The target was the alpha subunit of glycine–tRNA ligase from Enterobacterales, possibly a single domain of it: MDFLFTCFEQYEKEAQQLLALENPLPLPAYERILKAAHSFNLLDARKAISVTERQRYILRIRTLTKAVAEAYYASREALGFPMCNKDK

The starting binder was an antibody Fv: VH: QVHLVQSGAEVKKPGASVKVSCKASGYTNSLLYIHWVRQAPGQRLEWMGWIRLNSGYTRYSQKFQDRVTITRDTSASTAYMELSSLRSEDTAVYYCALFDKFSDEYGTDIWGQGTMVTVSS VL: DIVMTQSPDSLAVSLGERATINCKSSQNLLDSILEVDELAWYQQKPGQPPKLLFYWASFRASGVPDRFSGSGSGTDFTLTISSLQAEDVAVYYCHQSLKLPYTFGGGTKVEIK

Residues are numbered sequentially along each chain; H: and L: mark the antibody's heavy and light chains, and unprefixed residues belong to the target. The site comprised a helical face running from Gln55 to Glu77, together with a neighbouring helix end and loop from Gln16 to Pro24. The light chain lay mainly over Leu59, Arg62 and Lys66, while the heavy chain reached Leu19, Ala20, Ala67 and Glu77. All structures and changes in binding described here were predicted, not measured. Each mutant was compared with the baseline, the best design up to that point.

## L:Leu34 to Trp

L:Leu34 lay against Arg62, Thr63 and Lys66, and its backbone hydrogen-bonded to Arg62. The predicted affinity of the Trp mutant came out behind the baseline. No reliable binding pose emerged, possibly because the indole was too large for this space.

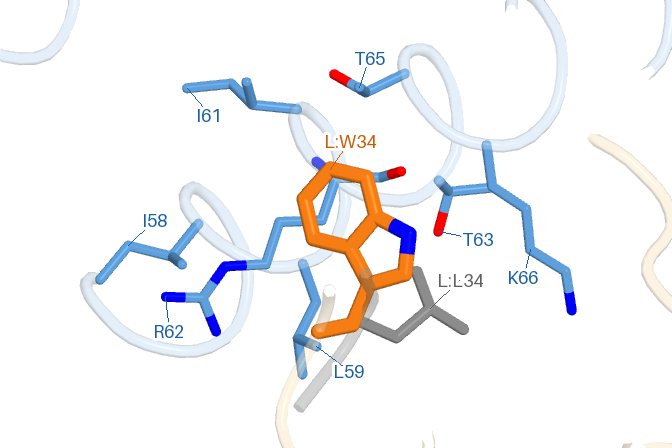
L:Leu34 to Trp, overlaid on the baseline pose near Arg62, Thr63 and Lys66, with the old side chain gray, the new one orange and target residues blue. These views use one predicted model apiece and draw its polar contacts as dashes; the text counts only contacts that most of the models share.

## H:Arg52 to Tyr

H:Arg52 hydrogen-bonded to the backbone of Leu19. With Tyr in its place, the binder was expected to bind less tightly. The complex could not be modelled with confidence, but a phenol may substitute poorly for a flexible hydrogen-bond donor like arginine.

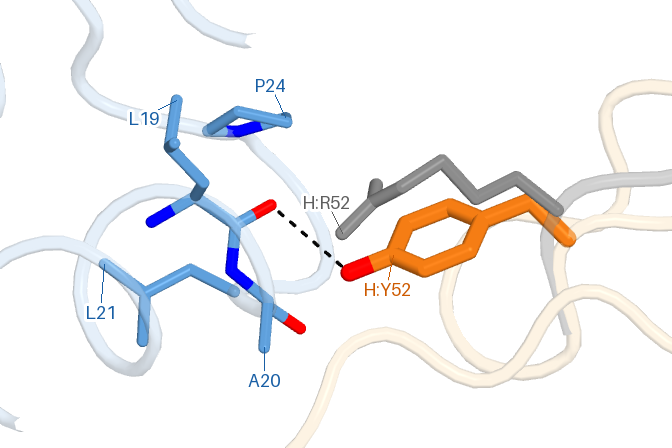
H:Arg52 to Tyr, near Leu19, Ala20 and Leu21.

## H:Tyr57 to Ser and H:Arg59 to Lys

H:Tyr57 rested on Ala74, and H:Arg59 formed a salt bridge with Glu77. Of the baseline and this mutant, neither was predicted to be the better binder. Neither new residue kept a steady contact, which suggested that the original pair contributed little to the predicted binding.

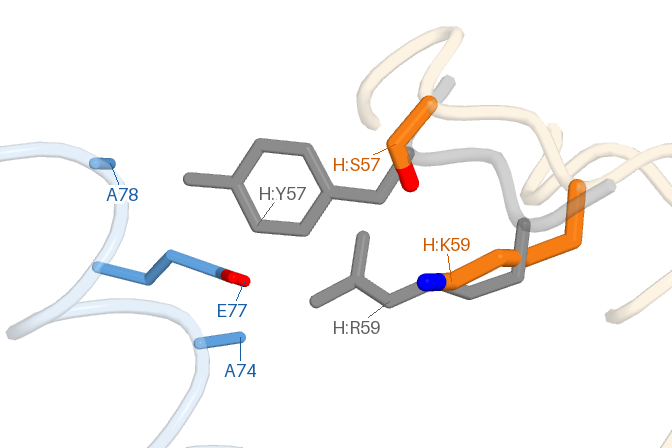
H:Tyr57 to Ser and H:Arg59 to Lys, near Ala74 and Glu77.

## H:Tyr57 to Arg and H:Thr108 to Leu

H:Tyr57 covered Ala74, whereas H:Thr108 had no stable target contact. With both mutations, predicted binding improved greatly, and the mutant became the baseline. H:Arg57 stayed against Ala74 and added a salt bridge to Glu77, while H:Leu108 made no lasting contact.

Elsewhere, H:Asn54 gained a hydrogen bond to the Leu21 backbone, and H:Lys101 reached Ala67 and paired with Glu70. H:Leu31 lost its packing against Leu19 and Ala20, as did H:Phe102 against Thr63. Better charge pairing was a plausible cause of the gain, but neither mutation was tested alone.

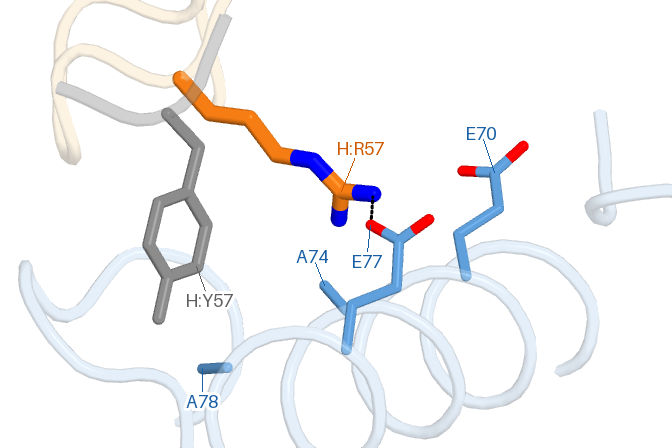
H:Tyr57 to Arg, near Glu70, Ala74 and Glu77.

## H:Tyr106 to Arg

In the new baseline, H:Tyr106 only grazed Thr63. Its replacement by Arg left predicted binding about the same. The arginine made the same marginal contact, so little seemed to depend on this side chain.

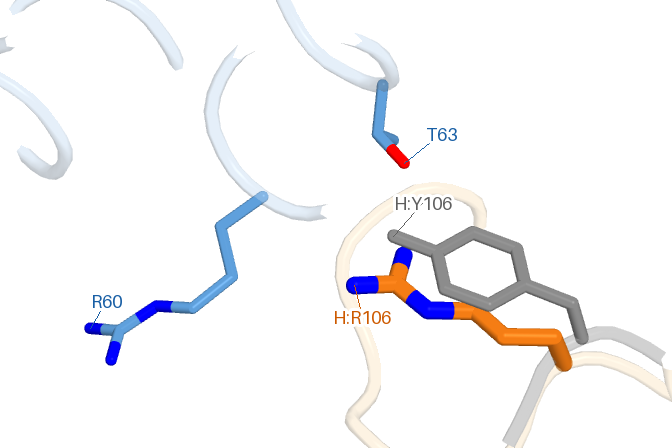
H:Tyr106 to Arg, near Arg60 and Thr63.

## L:Leu34 to Ser

L:Leu34 still nestled among Arg62, Thr63 and Lys66. The computed affinity of the Ser mutant fell far behind the baseline. Serine merely brushed Leu59 and Arg62, and the backbone hydrogen bond disappeared. It was probably too small and polar to cover the aliphatic parts of the surrounding side chains.

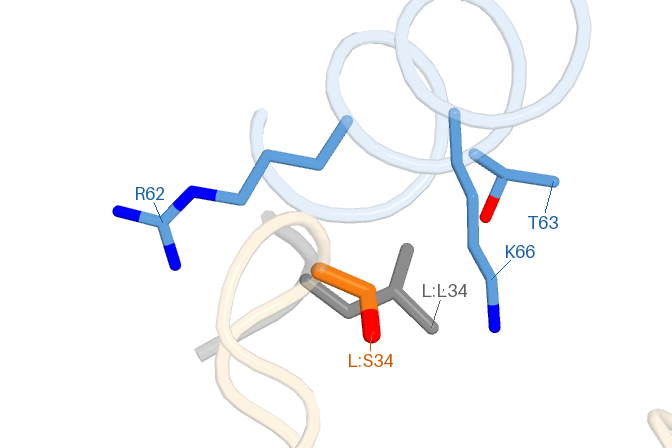
L:Leu34 to Ser, near Arg62, Thr63 and Lys66.

## L:Leu34 to Asn and L:Phe59 to Thr

These mutations replaced the leucine beside Arg62, Thr63 and Lys66 and the ring lying on the target's Leu59. The mutant was expected to bind far less tightly, and it yielded no dependable pose. Losing hydrophobic contact at both places may have been responsible, although their shares could not be separated.

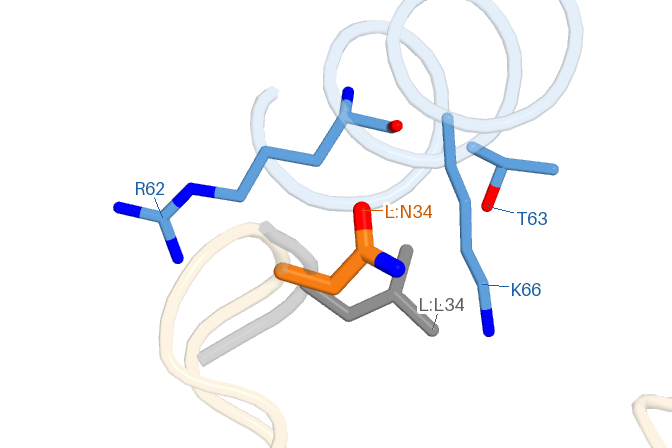
L:Leu34 to Asn, overlaid on the baseline pose near Arg62, Thr63 and Lys66.

## L:Leu34 to Ile

Here the leucine touching Arg62, Thr63 and Lys66 was exchanged for its isomer. Of the two designs, the baseline was the better predicted binder. Isoleucine kept the same contacts, and a like-charge approach between H:Lys101 and Lys66 even disappeared. The contacts therefore did not explain the loss; branching closer to the backbone may have fitted less comfortably.

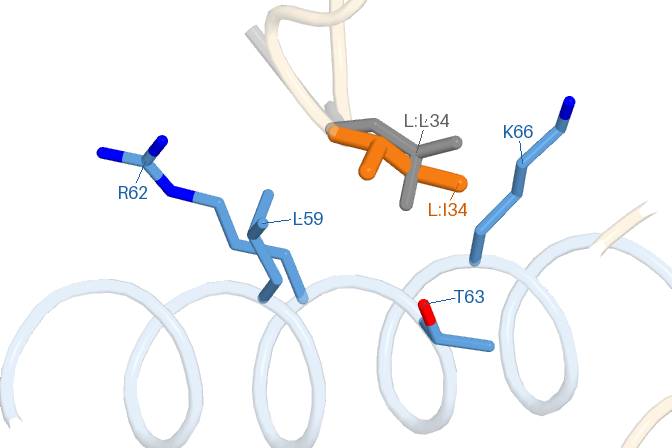
L:Leu34 to Ile, near Leu59, Arg62, Thr63 and Lys66.

## H:Asn54 to Leu

H:Asn54 hydrogen-bonded to the backbone of Ala20 and Leu21. With Leu there, modelled binding improved, and the mutation was carried forward. Leucine settled against Glu22, while H:Arg52 gained hydrogen bonds to the backbone of Ala20, Leu21 and Glu22. The arginine appeared to take over the polar role, with leucine adding nonpolar contact alongside.

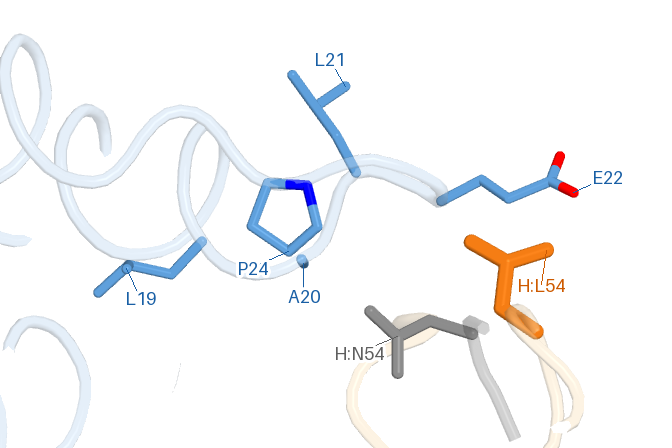
H:Asn54 to Leu, near Ala20, Leu21 and Glu22.

## H:Ser30 to Arg and H:Ser55 to Tyr

H:Ser30 hydrogen-bonded to the Ala20 backbone, and H:Ser55 lightly touched Glu22. Replacing both was predicted to give much weaker binding. H:Arg30 scarcely reached Ala20, while H:Tyr55 lay against Leu21 and Glu22 and bonded to the backbone of Ala20 and Glu22. H:Arg52, however, lost its bonds to this segment, suggesting that one or both larger residues had displaced a more valuable interaction.

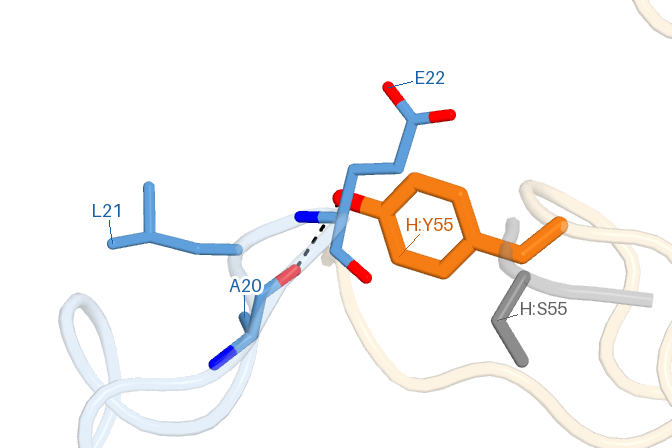
H:Ser55 to Tyr, near Ala20, Leu21 and Glu22.

## H:Leu31 to Met

In this baseline, H:Leu31 touched Ala20. The Met mutant came out behind in predicted affinity. Methionine reached Leu19 as well, but H:Arg52 lost its bond to the Glu22 backbone and H:Lys101 its contact with Ala67. The altered shape may have unsettled these neighbours.

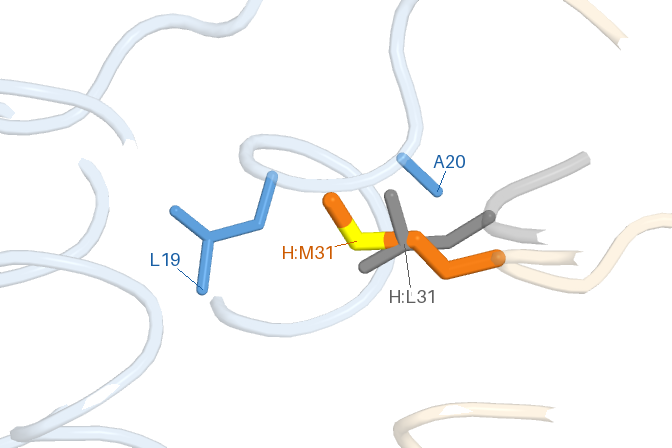
H:Leu31 to Met, near Leu19 and Ala20.

## H:Leu31 to Ile

The same leucine beside Ala20 was next changed to Ile, and the binder was expected to bind less tightly. Isoleucine also contacted both Leu19 and Ala20, with no losses elsewhere to explain the outcome. Together, the two mutants suggested that leucine's shape mattered more than reaching Leu19.

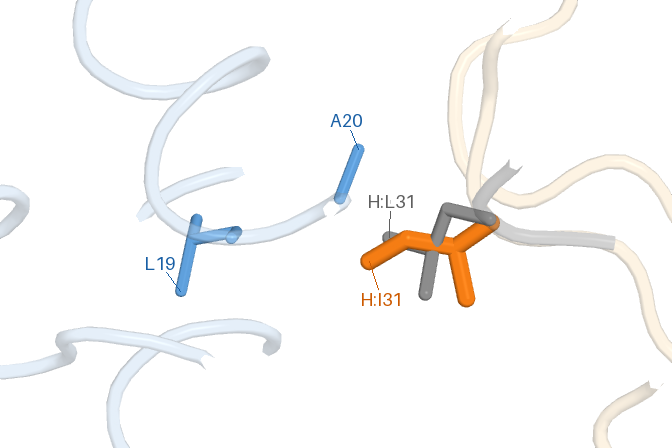
H:Leu31 to Ile, near Leu19 and Ala20.

## L:Lys99 to Asn

L:Lys99 made only glancing contact with Asp87, near the end of the target chain. Neither the Asn mutant nor the baseline emerged as the better predicted binder. Asparagine held no steady contact, but H:Trp50 touched Asp87, H:Arg57 formed a salt bridge with it, and H:Leu54 reached Leu21. Contacts with this possibly mobile tail seemed to count for little.

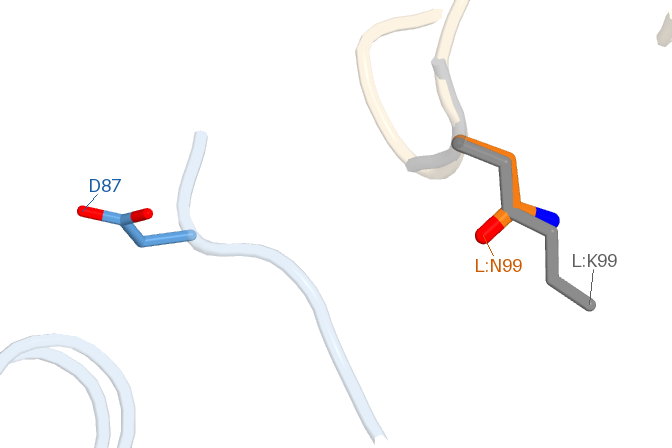
L:Lys99 to Asn, near Asp87.

## L:Asp31 to Asn and L:Tyr102 to Trp

L:Asp31 lay against Lys66 and formed a salt bridge with it, whereas L:Tyr102 had no persistent target contact. With these mutations, computed binding became far worse, and no credible pose was found. Neutralising a partner of Lys66 was a plausible cause, although the bulkier tryptophan could also have disturbed the antibody loops.

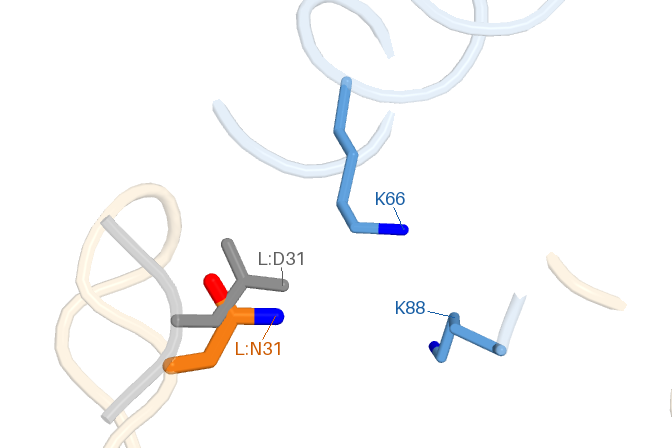
L:Asp31 to Asn, near Lys66 and Lys88.

## L:Phe59 to Asn

L:Phe59 rested on the target's Leu59. With Asn at this position, much weaker binding was predicted. Asparagine made no stable contact, and H:Arg52 lost its bond to the Glu22 backbone. A small amide probably could not shield Leu59 as the ring had.

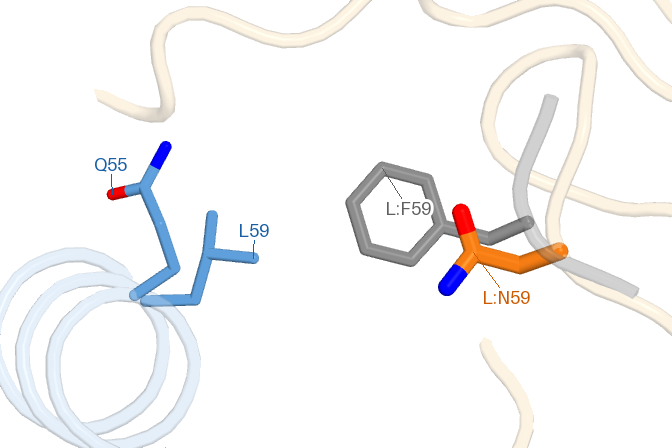
L:Phe59 to Asn, near the target's Gln55 and Leu59.

## H:Lys101 to Tyr

H:Lys101 touched Ala67 and formed a salt bridge with Glu70. The Tyr mutant came out ahead in predicted affinity and became the baseline. Tyrosine lay across Thr63, Lys66, Ala67 and Glu70, hydrogen-bonding to Glu70 and the Ala67 backbone, while H:Leu54 gained contact with Leu21. Broader packing, and perhaps the removal of a positive charge near Lys66, apparently outweighed the lost salt bridge.

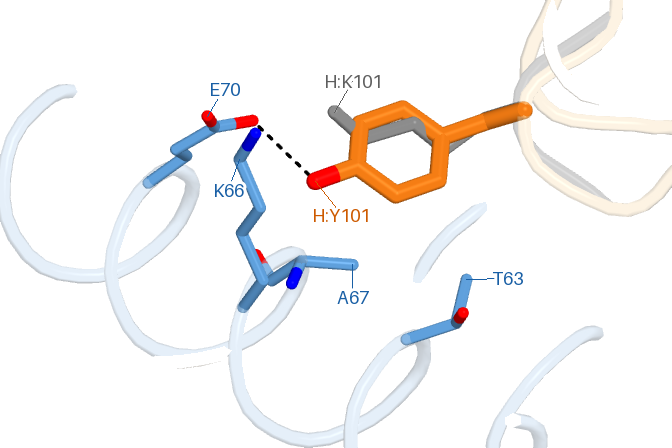
H:Lys101 to Tyr, near Thr63, Lys66, Ala67 and Glu70.

## H:Asn29 to Thr and L:Leu34 to Asn

H:Asn29 had no steady target contact, while L:Leu34 retained its place among Arg62, Thr63 and Lys66. With both replaced, the binder was expected to bind far less tightly. H:Thr29 skimmed Ala20, and L:Asn34 made only faint contact with Leu59, Arg62 and Lys66. H:Arg52 exchanged its bond to the Glu22 backbone for one to Leu19. The resemblance to the L:Ser34 mutant pointed to loss of the leucine, without excluding an effect of H:Thr29.

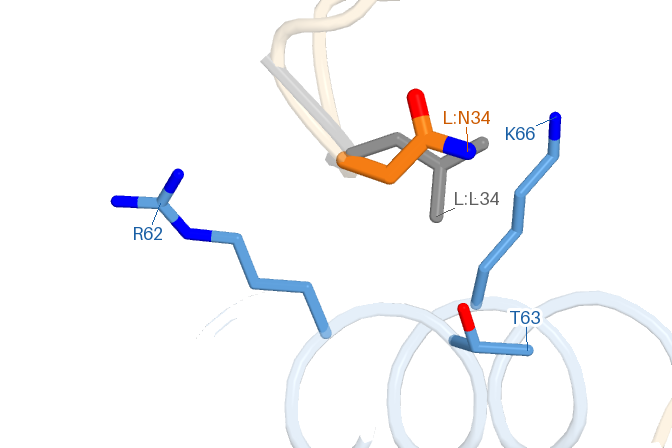
L:Leu34 to Asn, near Arg62, Thr63 and Lys66.

## The resulting design and the preferences of the site

The best design combined H:Asn54 to Leu, H:Tyr57 to Arg, H:Lys101 to Tyr and H:Thr108 to Leu, with the light chain unchanged. Its interface was modelled confidently, and it was predicted to bind far better than the starting antibody.

Its sequence was: VH: QVHLVQSGAEVKKPGASVKVSCKASGYTNSLLYIHWVRQAPGQRLEWMGWIRLLSGRTRYSQKFQDRVTITRDTSASTAYMELSSLRSEDTAVYYCALFDYFSDEYGLDIWGQGTMVTVSS VL: DIVMTQSPDSLAVSLGERATINCKSSQNLLDSILEVDELAWYQQKPGQPPKLLFYWASFRASGVPDRFSGSGSGTDFTLTISSLQAEDVAVYYCHQSLKLPYTFGGGTKVEIK

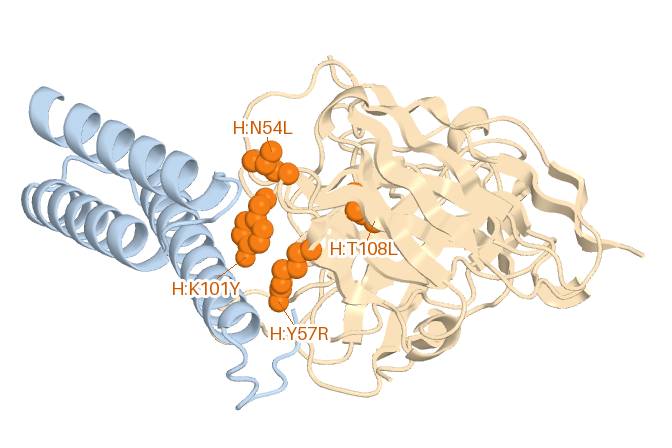
The whole final complex, with the target pale blue, the binder pale orange and side chains that differ from the start as orange spheres.

On the basic part of the helix, the predictions favored closely fitted hydrophobic residues flanked by acids. Leucine at L:34 outperformed larger, smaller and isomeric replacements, and Phe at L:59 covered the target's Leu59 alongside L:Val36 and L:Trp56. L:Asp31 and L:Glu38 paired with Lys66, and L:Glu35 with Arg62, although these charges were never tested individually.

Further along the helix, the predictions favored Tyr at H:101, spanning Thr63 to Glu70 beside H:Phe102. Arg at H:57, facing Glu77, was favored in combination with H:Leu108. The backbone from Ala20 to Glu22 was best served by Arg at H:52, with Leu at H:54 and H:31 nearby.

The changes to avoid, according to the predictions, were small polar residues at L:34 or L:59, reshaping of the leucines at L:34 and H:31, and added bulk that drew H:Arg52 away from the target backbone. Additional contacts at the margins, such as those with Asp87, brought no predicted benefit.